# Antibody substitutions against protein adenylyltransferase

The target is protein adenylyltransferase (residues written without a prefix): MELEKILETIRRIKPTLEKRYKVKSLALFGSYVRGEQKKTSDVDILVEFSEDADLFDLIALEEFLTEKLGIKVDVVPKNALRSELRESVFREAIKV

Starting antibody Fv (heavy chain H: and light chain L:, each numbered sequentially): VH: QVQLVQSGAEVKKPGSSVKVSCKASGYTFFGYELHWVRQAPGQGLEWMGEIDPYRDTTDYNQRFKGRVTITADESTSTAYMELSSLRSEDTAVYYCARARDPFTHIIDIWGQGTLVTVSS VL: DIVMTQTPLSLSVTPGQPASISCRSSQSLLFDDDNTLLHWYLQKPGQSPQLLIYEVSKRASGVPDRFSGSGSGTDFTLKISRVEAEDVGVYYCMQDLEIPDTFGQGTKLEIK

The two are predicted to dock like this:
């Protein structure tokens, strides 16, 4: 699946992500954005959750997105990023 | 009731190791980072490292030069901090502490502290 | 490492009077447009530290509204509008923008 198809799919379901999965915002980053993905590559998604979200919300979101895309999704909370990778991730990330 | 209960005080000789335990209760253990912070007598707070039990990843303060090892046992909801090659300067109260939120590093809930005394 | 410098290191206050503690970081603690990763802790005598203020100005649960935080970039202030006897202890600022997390030296608050 190509980057543009991934973005289109996520944009279509974004209201569900916001309402059911406590997503405030999300962006794609990583190998799919850089065009470096392999067949086994995960789709990396940077997510800002609402303040009442917990790990079960993250797991449920990963499972839902994986089902919708047919590709394993790795959800990274924005506030979990630390120094070394933060700037590169923020620079390459594509908001949905 | 979220609680972090630490193992009891220890007296150690220089050159030995100490392993402090931190038993968590009242929340989903793997959902939150755990941190270790120490405080030498009459001194301030010094961050030692952290573990993410969900990803089983650790980050360490390089000032300890690989002497610290942080682990977690999900089956017992217990984290451990092991400090090796003890010196008298390692005499301190050692705290475990939990992140405020599942996805942040903000330290909020603290254990009661464990005094480790290193004396010849 | 990000160095956190507190002033004053010691403070003696008459009950009911205000107190102000300054914290300066060696580099900006700005994470993004809305978040600055500067936090305040209180360690009362004989106790573990407790979170007072997170992300500059947000009060932790159960913290009285006489505690307020402000600042941006590299300069931050904790204020207590009216000091009470229970406020005695050592106040620390802390950053978690970069590993290692670092604390200020602490400011000891005493009642005069």
């Amino acid at each position: 699946m190509e980057l543009e198809k991934i973005l289109e799919t996520i944009r279509r379901i974004k209201p569900t992500l916001e309402k059911r999965y406590k997503v405030k915002s999300l962006a794609l980053f990583g190998s799919y954005v850089r065009g470096e993905q392999k067949k086994t590559s995960d789709v990396d998604i940077l997510v800002e959750f609402s303040e009442d979200a917990d790990l079960f919300d993250l797991i449920a979101l990963e499972e839902f997105l994986t089902e919708k895309l047919g590709i394993k999704v790795d959800v990274v909370p924005k506030n979990a990023l630390r120094s070394e990778l933060r700037e590169s991730v923020f620079r390459e990330a594509i908001k949905v | 009731q979220v609680q972090l209960v630490q193992s009891g005080a220890e007296v150690k000789k220089p050159g030995s190791s100490v392993k402090v335990s931190c038993k968590a209760s009242g929340y989903t253990f793997f959902g939150y980072e755990l941190h270790w912070v120490r405080q030498a007598p009459g001194q301030g707070l010094e961050w030692m490292g952290e573990i993410d039990p969900y990803r089983d990843t650790t980050d360490y303060n390089q000032r300890f030069k690989g002497r610290v090892t942080i682990t977690a046992d999900e089956s017992t909801s217990t984290a451990y901090m092991e400090l090796s090659s003890l010196r008298s300067e390692d005499t301190a109260v050692y705290y475990c502490a939990r992140a405020r939120d599942p996805f942040t590093h903000i330290i909020d809930i603290w254990g009661q502290g464990t005094l480790v005394t290193v004396s010849s | 490492d990000i160095v956190m410098t507190q002033t004053p290191l010691s403070l003696s206050v008459t009950p009911g009077q205000p107190a102000s503690i300054s914290c300066r970081s060696s580099q900006s603690l700005l994470f993004d447009d809305d978040n600055t990763l500067l936090h305040w802790y209180l360690q009362k005598p004989g106790q573990s530290p407790q979170l007072l203020i997170y992300e500059v100005s947000k009060r932790a649960s159960g913290v009285p509204d006489r505690f307020s935080g402000s600042g941006s970039g590299t300069d931050f202030t904790l204020k207590i509008s009216r000091v009470e006897a229970e406020d005695v202890g050592v106040y620390y600022c802390m950053q978690d923008l970069e590993i290692p997390d670092t604390f200020g030296q602490g400011t000891k608050l005493e009642i005069k």

All structures and outcomes here are computed predictions, and none has been checked by experiment.

## Round 1: H:Y54→W

H:Y54, in CDR-H2, rests against the target's helical L55 and I59. Does H:Y54→W deserve priority when choosing binders to make?

No, predicted binding falls sharply, and the starting design remains the current lead. The variant has no reliable bound pose. Tryptophan's broad, rigid rings may not fit beside this helix.

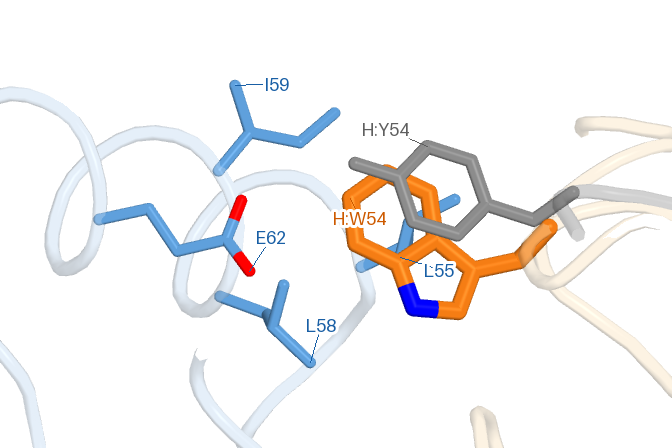
H:Y54→W laid onto the earlier design's pose, with the old side chain gray, the new one orange and target L55, L58, I59 and E62 blue. Throughout, dashed lines are the polar contacts of just the one model drawn; some don't hold up in repeat predictions, and the text doesn't count them.

## Round 2: L:D96→Y

L:D96, in CDR-L3, only grazes R82 in a target loop. Does L:D96→Y cost any binding?

Yes, the predicted loss is large, and the lead stays. No convincing complex emerges. Even a glancing aspartate may usefully offset the arginine's charge, or tyrosine may simply crowd the site.

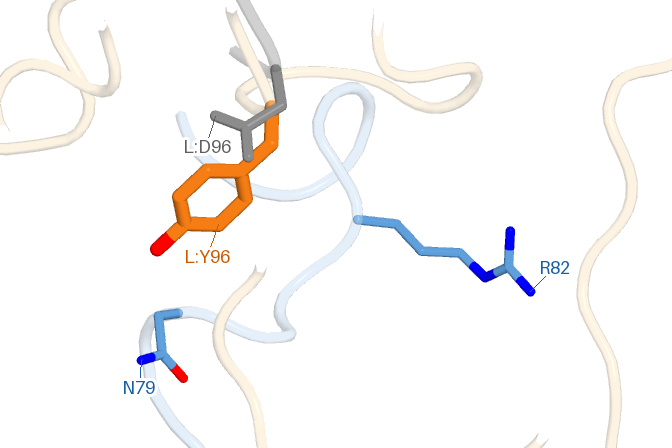
L:D96→Y with target N79 and R82.

## Round 3: L:E98→D

L:E98, also in CDR-L3, brushes R82 and S83. Which way does affinity move with L:E98→D?

Upward, in the prediction, making this the current lead. Aspartate hydrogen-bonds to S83, while H:T104 loses its contact with N79. The charge is unchanged, so the shorter side chain may place it better in this setting.

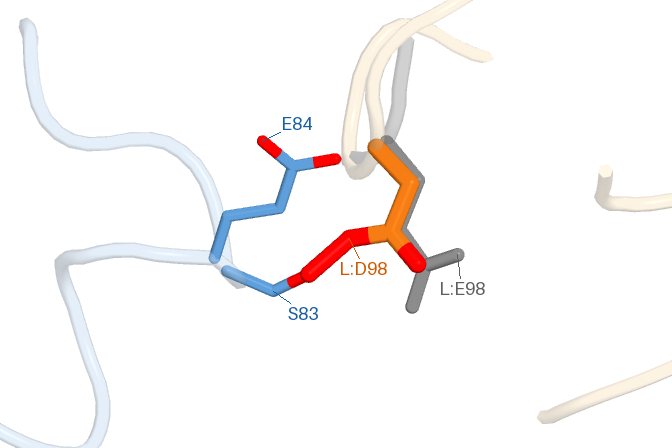
L:E98→D with target S83 and E84.

## Round 4: H:E33→Y + H:D52→F

H:E33 in CDR-H1 scarcely reaches R82, and H:D52 in CDR-H2 has no lasting target contact. Is H:E33→Y + H:D52→F a stronger binder, a weaker one or no different?

Stronger, as modelled, and both substitutions join the lead. Tyrosine settles against A80, phenylalanine skims L55, and H:R55 gains a salt bridge to E62. Aromatic rings probably suit these nonpolar neighbours better than acids do, though neither substitution can be credited alone.

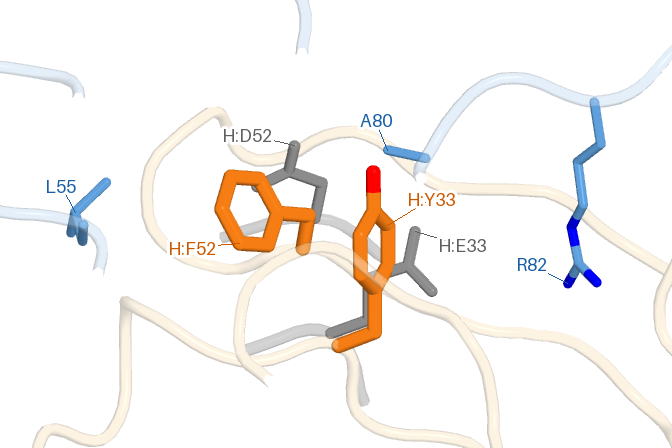
H:E33→Y + H:D52→F with target L55, A80 and R82.

## Round 5: H:Y33→E + L:D98→Y

In the current lead, H:Y33 lies against A80 and L:D98 forms a salt bridge with R86. Should H:Y33→E + L:D98→Y move up the list to make?

No, it is expected to bind far more weakly and is dropped. Glutamate finds no stable partner, and the new tyrosine leans on S83. L:L97 shifts from R86 to S83, and L:F31 loses F90. Loosening the hold on A80 and the R86 region plausibly outweighs the new contacts.

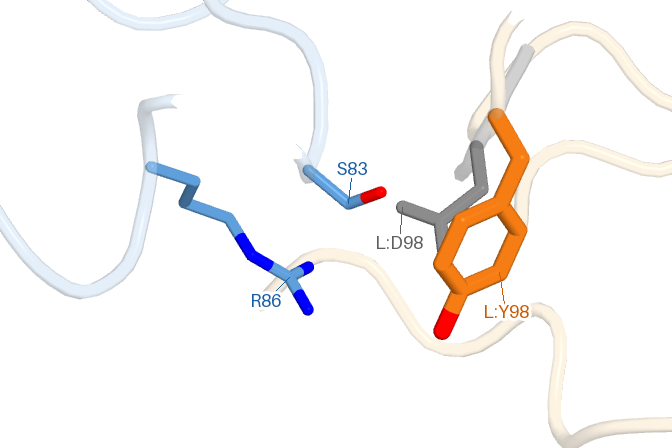
L:D98→Y with target S83 and R86.

## Round 6: H:G31→A + L:F31→L

H:G31 in CDR-H1 just reaches L55, while L:F31 in CDR-L1 spreads across K78, N79, R86 and F90. Is there a price for H:G31→A + L:F31→L?

Yes, a steep one in predicted binding, so the lead stands. Alanine meets L55, but leucine misses K78 and H:T28 loses F56. Leucine may cover too little surface, or alanine may disturb the heavy-chain loop; the pair leaves this unresolved.

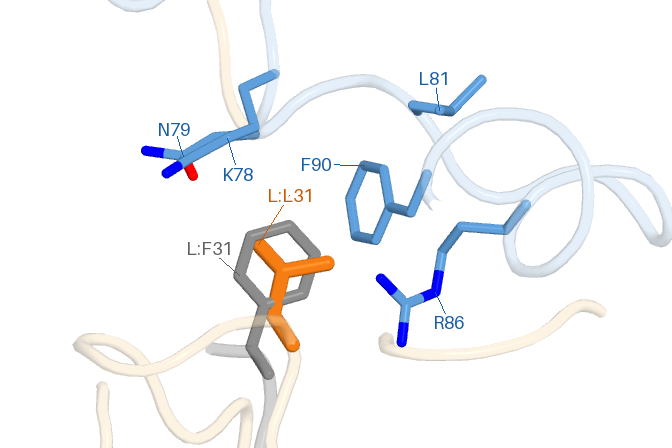
L:F31→L with target K78, N79, L81, R86 and F90.

## Round 7: H:E50→L

H:E50, in CDR-H2, makes a salt bridge with R82. Where does H:E50→L take affinity?

Far downward, by prediction, and the substitution is set aside. The antibody can no longer be placed reliably on the target. Leucine probably leaves R82 partly buried without an important countercharge.

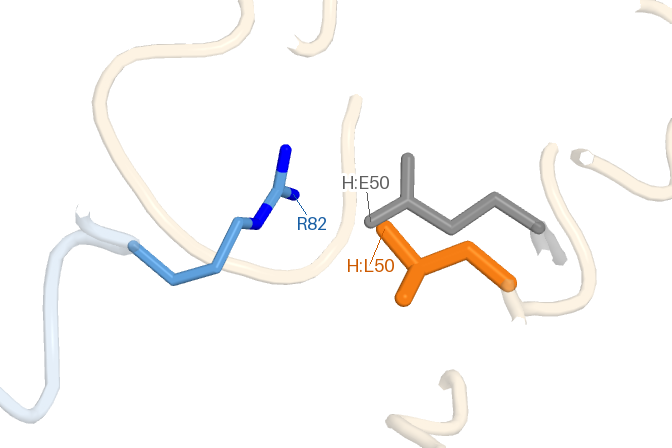
H:E50→L with target R82.

## Round 8: L:D98→E

L:D98 pairs its charge with R86. Where does L:D98→E belong: stronger, weaker or unchanged?

Predicted binding is essentially unchanged, and the lead keeps aspartate. Glutamate hardly meets R86, suggesting that this salt bridge adds little. Aspartate's advantage in round 3 may depend on the surrounding sequence; the contacts do not explain the difference.

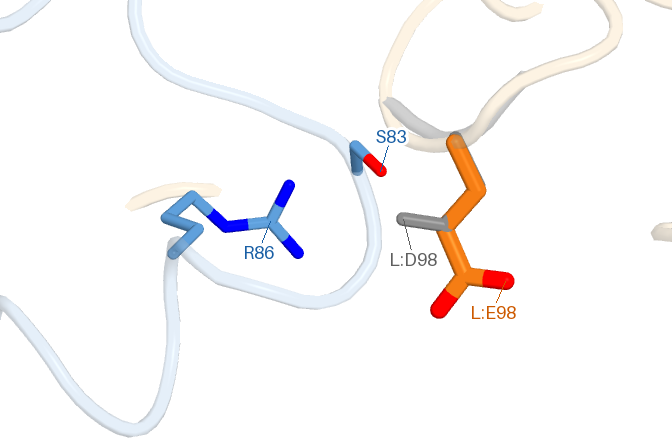
L:D98→E with target S83 and R86.

## Round 9: H:R55→Y + H:P102→L

H:R55 in CDR-H2 forms salt bridges with E62 and D74 and hydrogen-bonds to the V75 backbone. H:P102 in CDR-H3 sits against D54. Is H:R55→Y + H:P102→L worth prioritizing?

No, computed binding falls, and neither is kept. Tyrosine merely brushes L58, while leucine contacts A53 and D54. Losing arginine's polar network is a likely cause, although removing proline could also loosen CDR-H3.

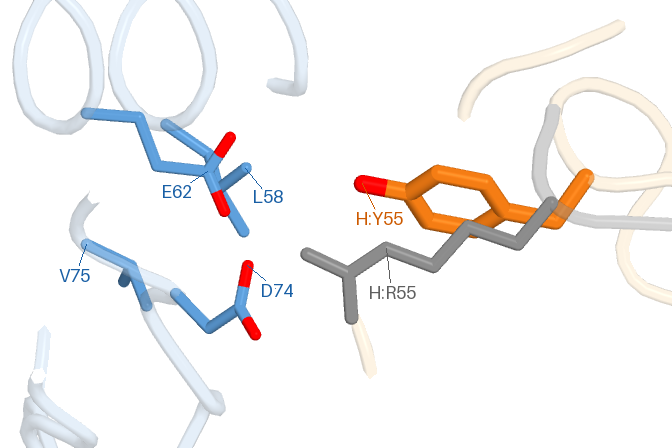
H:R55→Y with target L58, E62, D74 and V75.

## Round 10: H:Y33→T + L:L97→K

H:Y33 contacts A80, and L:L97 in CDR-L3 lies along R86, hydrogen-bonding to it through the leucine's backbone. Does H:Y33→T + L:L97→K sacrifice any binding?

Yes, a great deal in the prediction, and the lead is retained. No dependable pose is found. Lysine may repel R86, and threonine may be too short to reach A80, but their effects cannot be separated.

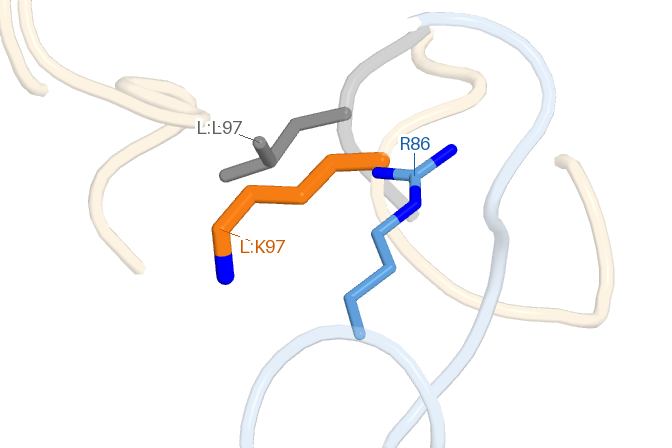
L:L97→K with target R86.

## Round 11: L:D101→M

L:D101, in CDR-L3, is another salt-bridge partner of R82. In which direction does L:D101→M shift affinity?

Modelled affinity drops steeply, so aspartate stays. Methionine makes only faint contact with R82. Hydrogen bonds appear from H:H105 to R82 and from L:D98 to S83, but they apparently cannot replace the charge pair.

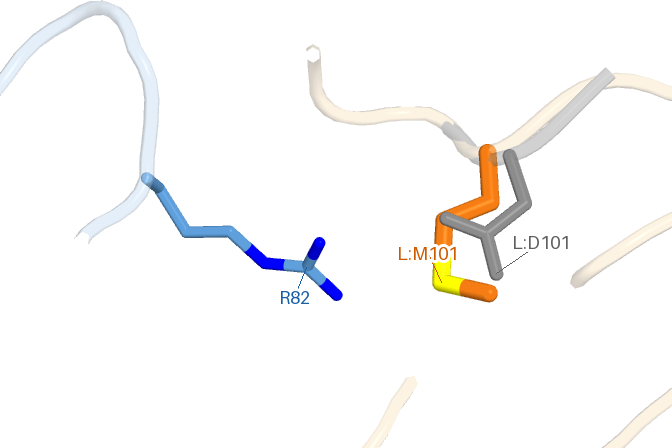
L:D101→M with target R82.

## Round 12: H:H105→W

H:H105, in CDR-H3, nestles against A80 and R82 and hydrogen-bonds to the A80 backbone. Does H:H105→W sort as stronger, weaker or the same?

Much weaker, as predicted binding goes, and it is not carried forward. The variant lacks a credible bound arrangement. Tryptophan is probably too large to reproduce histidine's fit and hydrogen-bond geometry.

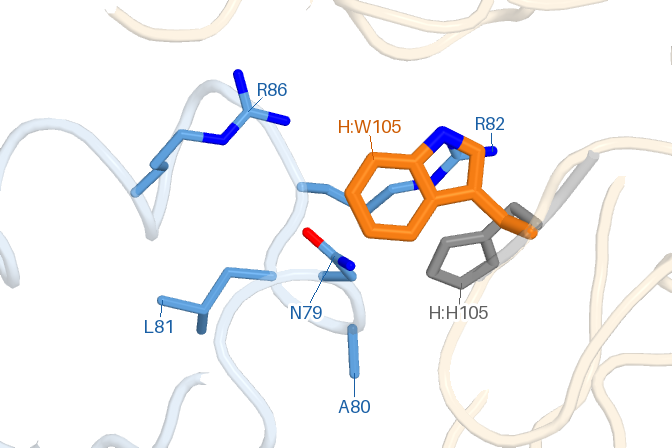
H:H105→W with target N79, A80, L81, R82 and R86.

## Round 13: H:F52→P + H:P102→R

H:F52 lightly touches L55, and H:P102 rests on D54. Should H:F52→P + H:P102→R be among the first binders made?

No, expected binding declines, leaving the lead in place. The new proline has no persistent target contact, and arginine meets D54 without forming a salt bridge. H:Y54 trades I59 for P77, H:T28 loses F56, and H:F103 loses L55. Adding one proline and removing another may reshape the loops facing this helix.

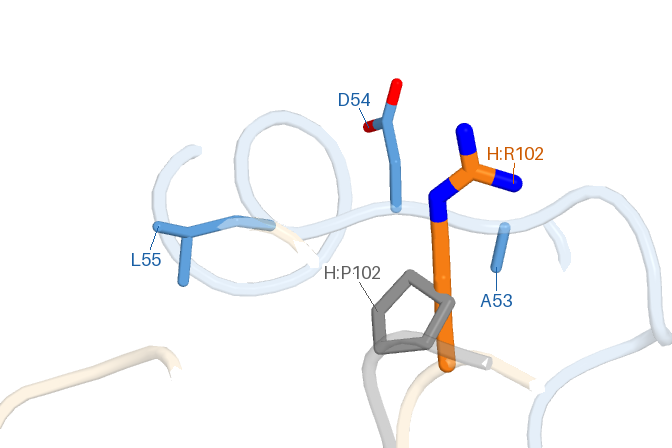
H:P102→R with target A53, D54 and L55.

## Round 14: H:F103→D

H:F103, in CDR-H3, tucks among F49, A53, D54, L55, L58 and P77, and its backbone hydrogen-bonds to that of A80. Does binding suffer with H:F103→D?

Yes, severely in the model, so phenylalanine remains. No trustworthy complex results. Aspartate would put a charge in a largely hydrophobic pocket beside the acidic D54, probably leaving much of the space empty too.

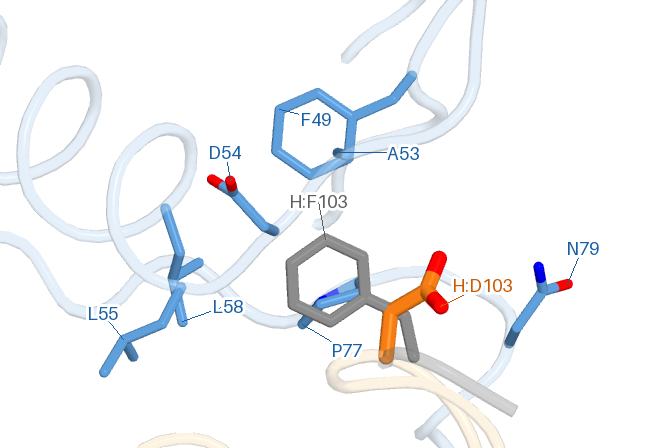
H:F103→D with target F49, A53, D54, L55, L58, P77 and N79.

## Round 15: H:Y54→R

H:Y54 still covers L55 and I59. Does affinity rise, fall or stay put with H:Y54→R?

Predicted affinity stays about level, and the lead keeps tyrosine. Arginine forms a salt bridge with E62, while neighbouring contacts rearrange around L55 and I59. Unlike tryptophan, this flexible side chain seems able to offset lost packing with a charge pair.

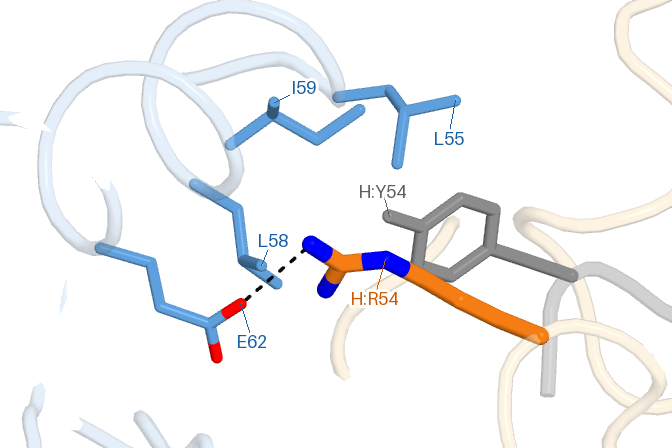
H:Y54→R with target L55, L58, I59 and E62.

## Round 16: H:F30→I

H:F30, in CDR-H1, only skims L55 in the current lead. Which bin fits H:F30→I: stronger, weaker or no change?

It is a stronger predicted binder and becomes the lead. Isoleucine fits against L55, and the L:I99 backbone gains a hydrogen bond to S83, although H:F103 loses contact with L55. A compact, branched side chain may meet the helix more snugly than the ring does.

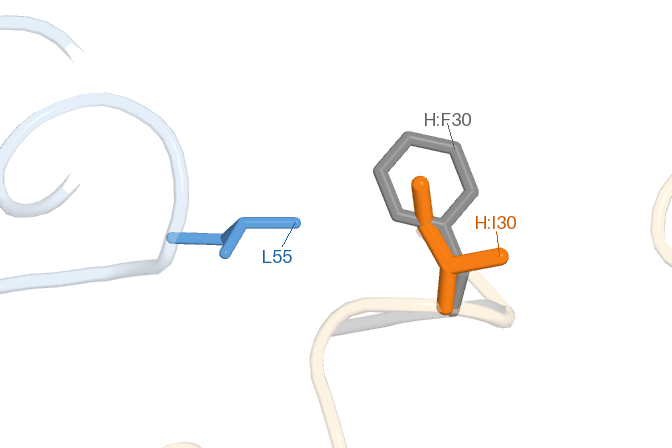
H:F30→I with target L55.

## The resulting design

The best design overall comes from round 16 and carries H:F30→I + H:E33→Y + H:D52→F + L:E98→D. It is predicted to bind far better than the start, with a confidently modelled interface.

Its sequence: VH: QVQLVQSGAEVKKPGSSVKVSCKASGYTFIGYYLHWVRQAPGQGLEWMGEIFPYRDTTDYNQRFKGRVTITADESTSTAYMELSSLRSEDTAVYYCARARDPFTHIIDIWGQGTLVTVSS VL: DIVMTQTPLSLSVTPGQPASISCRSSQSLLFDDDNTLLHWYLQKPGQSPQLLIYEVSKRASGVPDRFSGSGSGTDFTLKISRVEAEDVGVYYCMQDLDIPDTFGQGTKLEIK

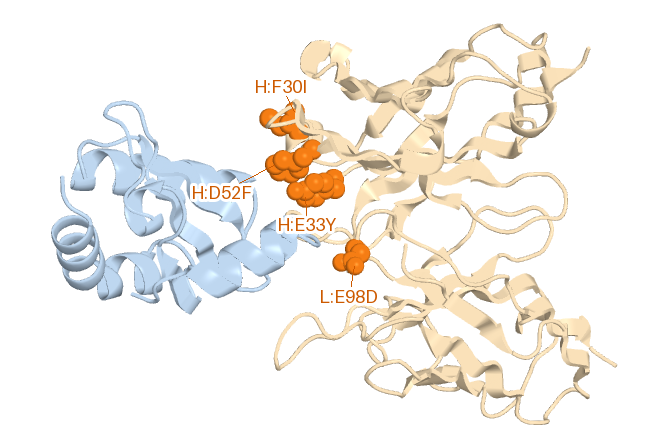
The whole final complex, with the target pale blue, the binder pale orange and side chains that differ from the start as orange spheres.

## What this target wants from a binder

The predictions favor acidic side chains around target R82: H:E50 and L:D101 for salt bridges, with L:D96 nearby. They also favor H:F103 in the hydrophobic pocket formed by F49, L58 and P77, and the modestly sized H:H105 bonding to the A80 backbone. Each single substitution tried at these positions carries a large predicted cost.

Along the L55 helix, they prefer the branched, nonpolar H:I30, while H:54 accepts tyrosine or arginine. L:98 accepts either acid, with aspartate ahead in only one setting. Paired substitutions give less direct support for aromatics at H:33, H:52 and L:31, leucine at L:97 beside R86, proline at H:102, and arginine at H:55 facing E62 and D74.

The predictions argue against removing the acids around R82, putting an acid in the hydrophobic pocket, or placing tryptophan at H:54 or H:105. Added contacts elsewhere do not reliably make up for a lost anchor.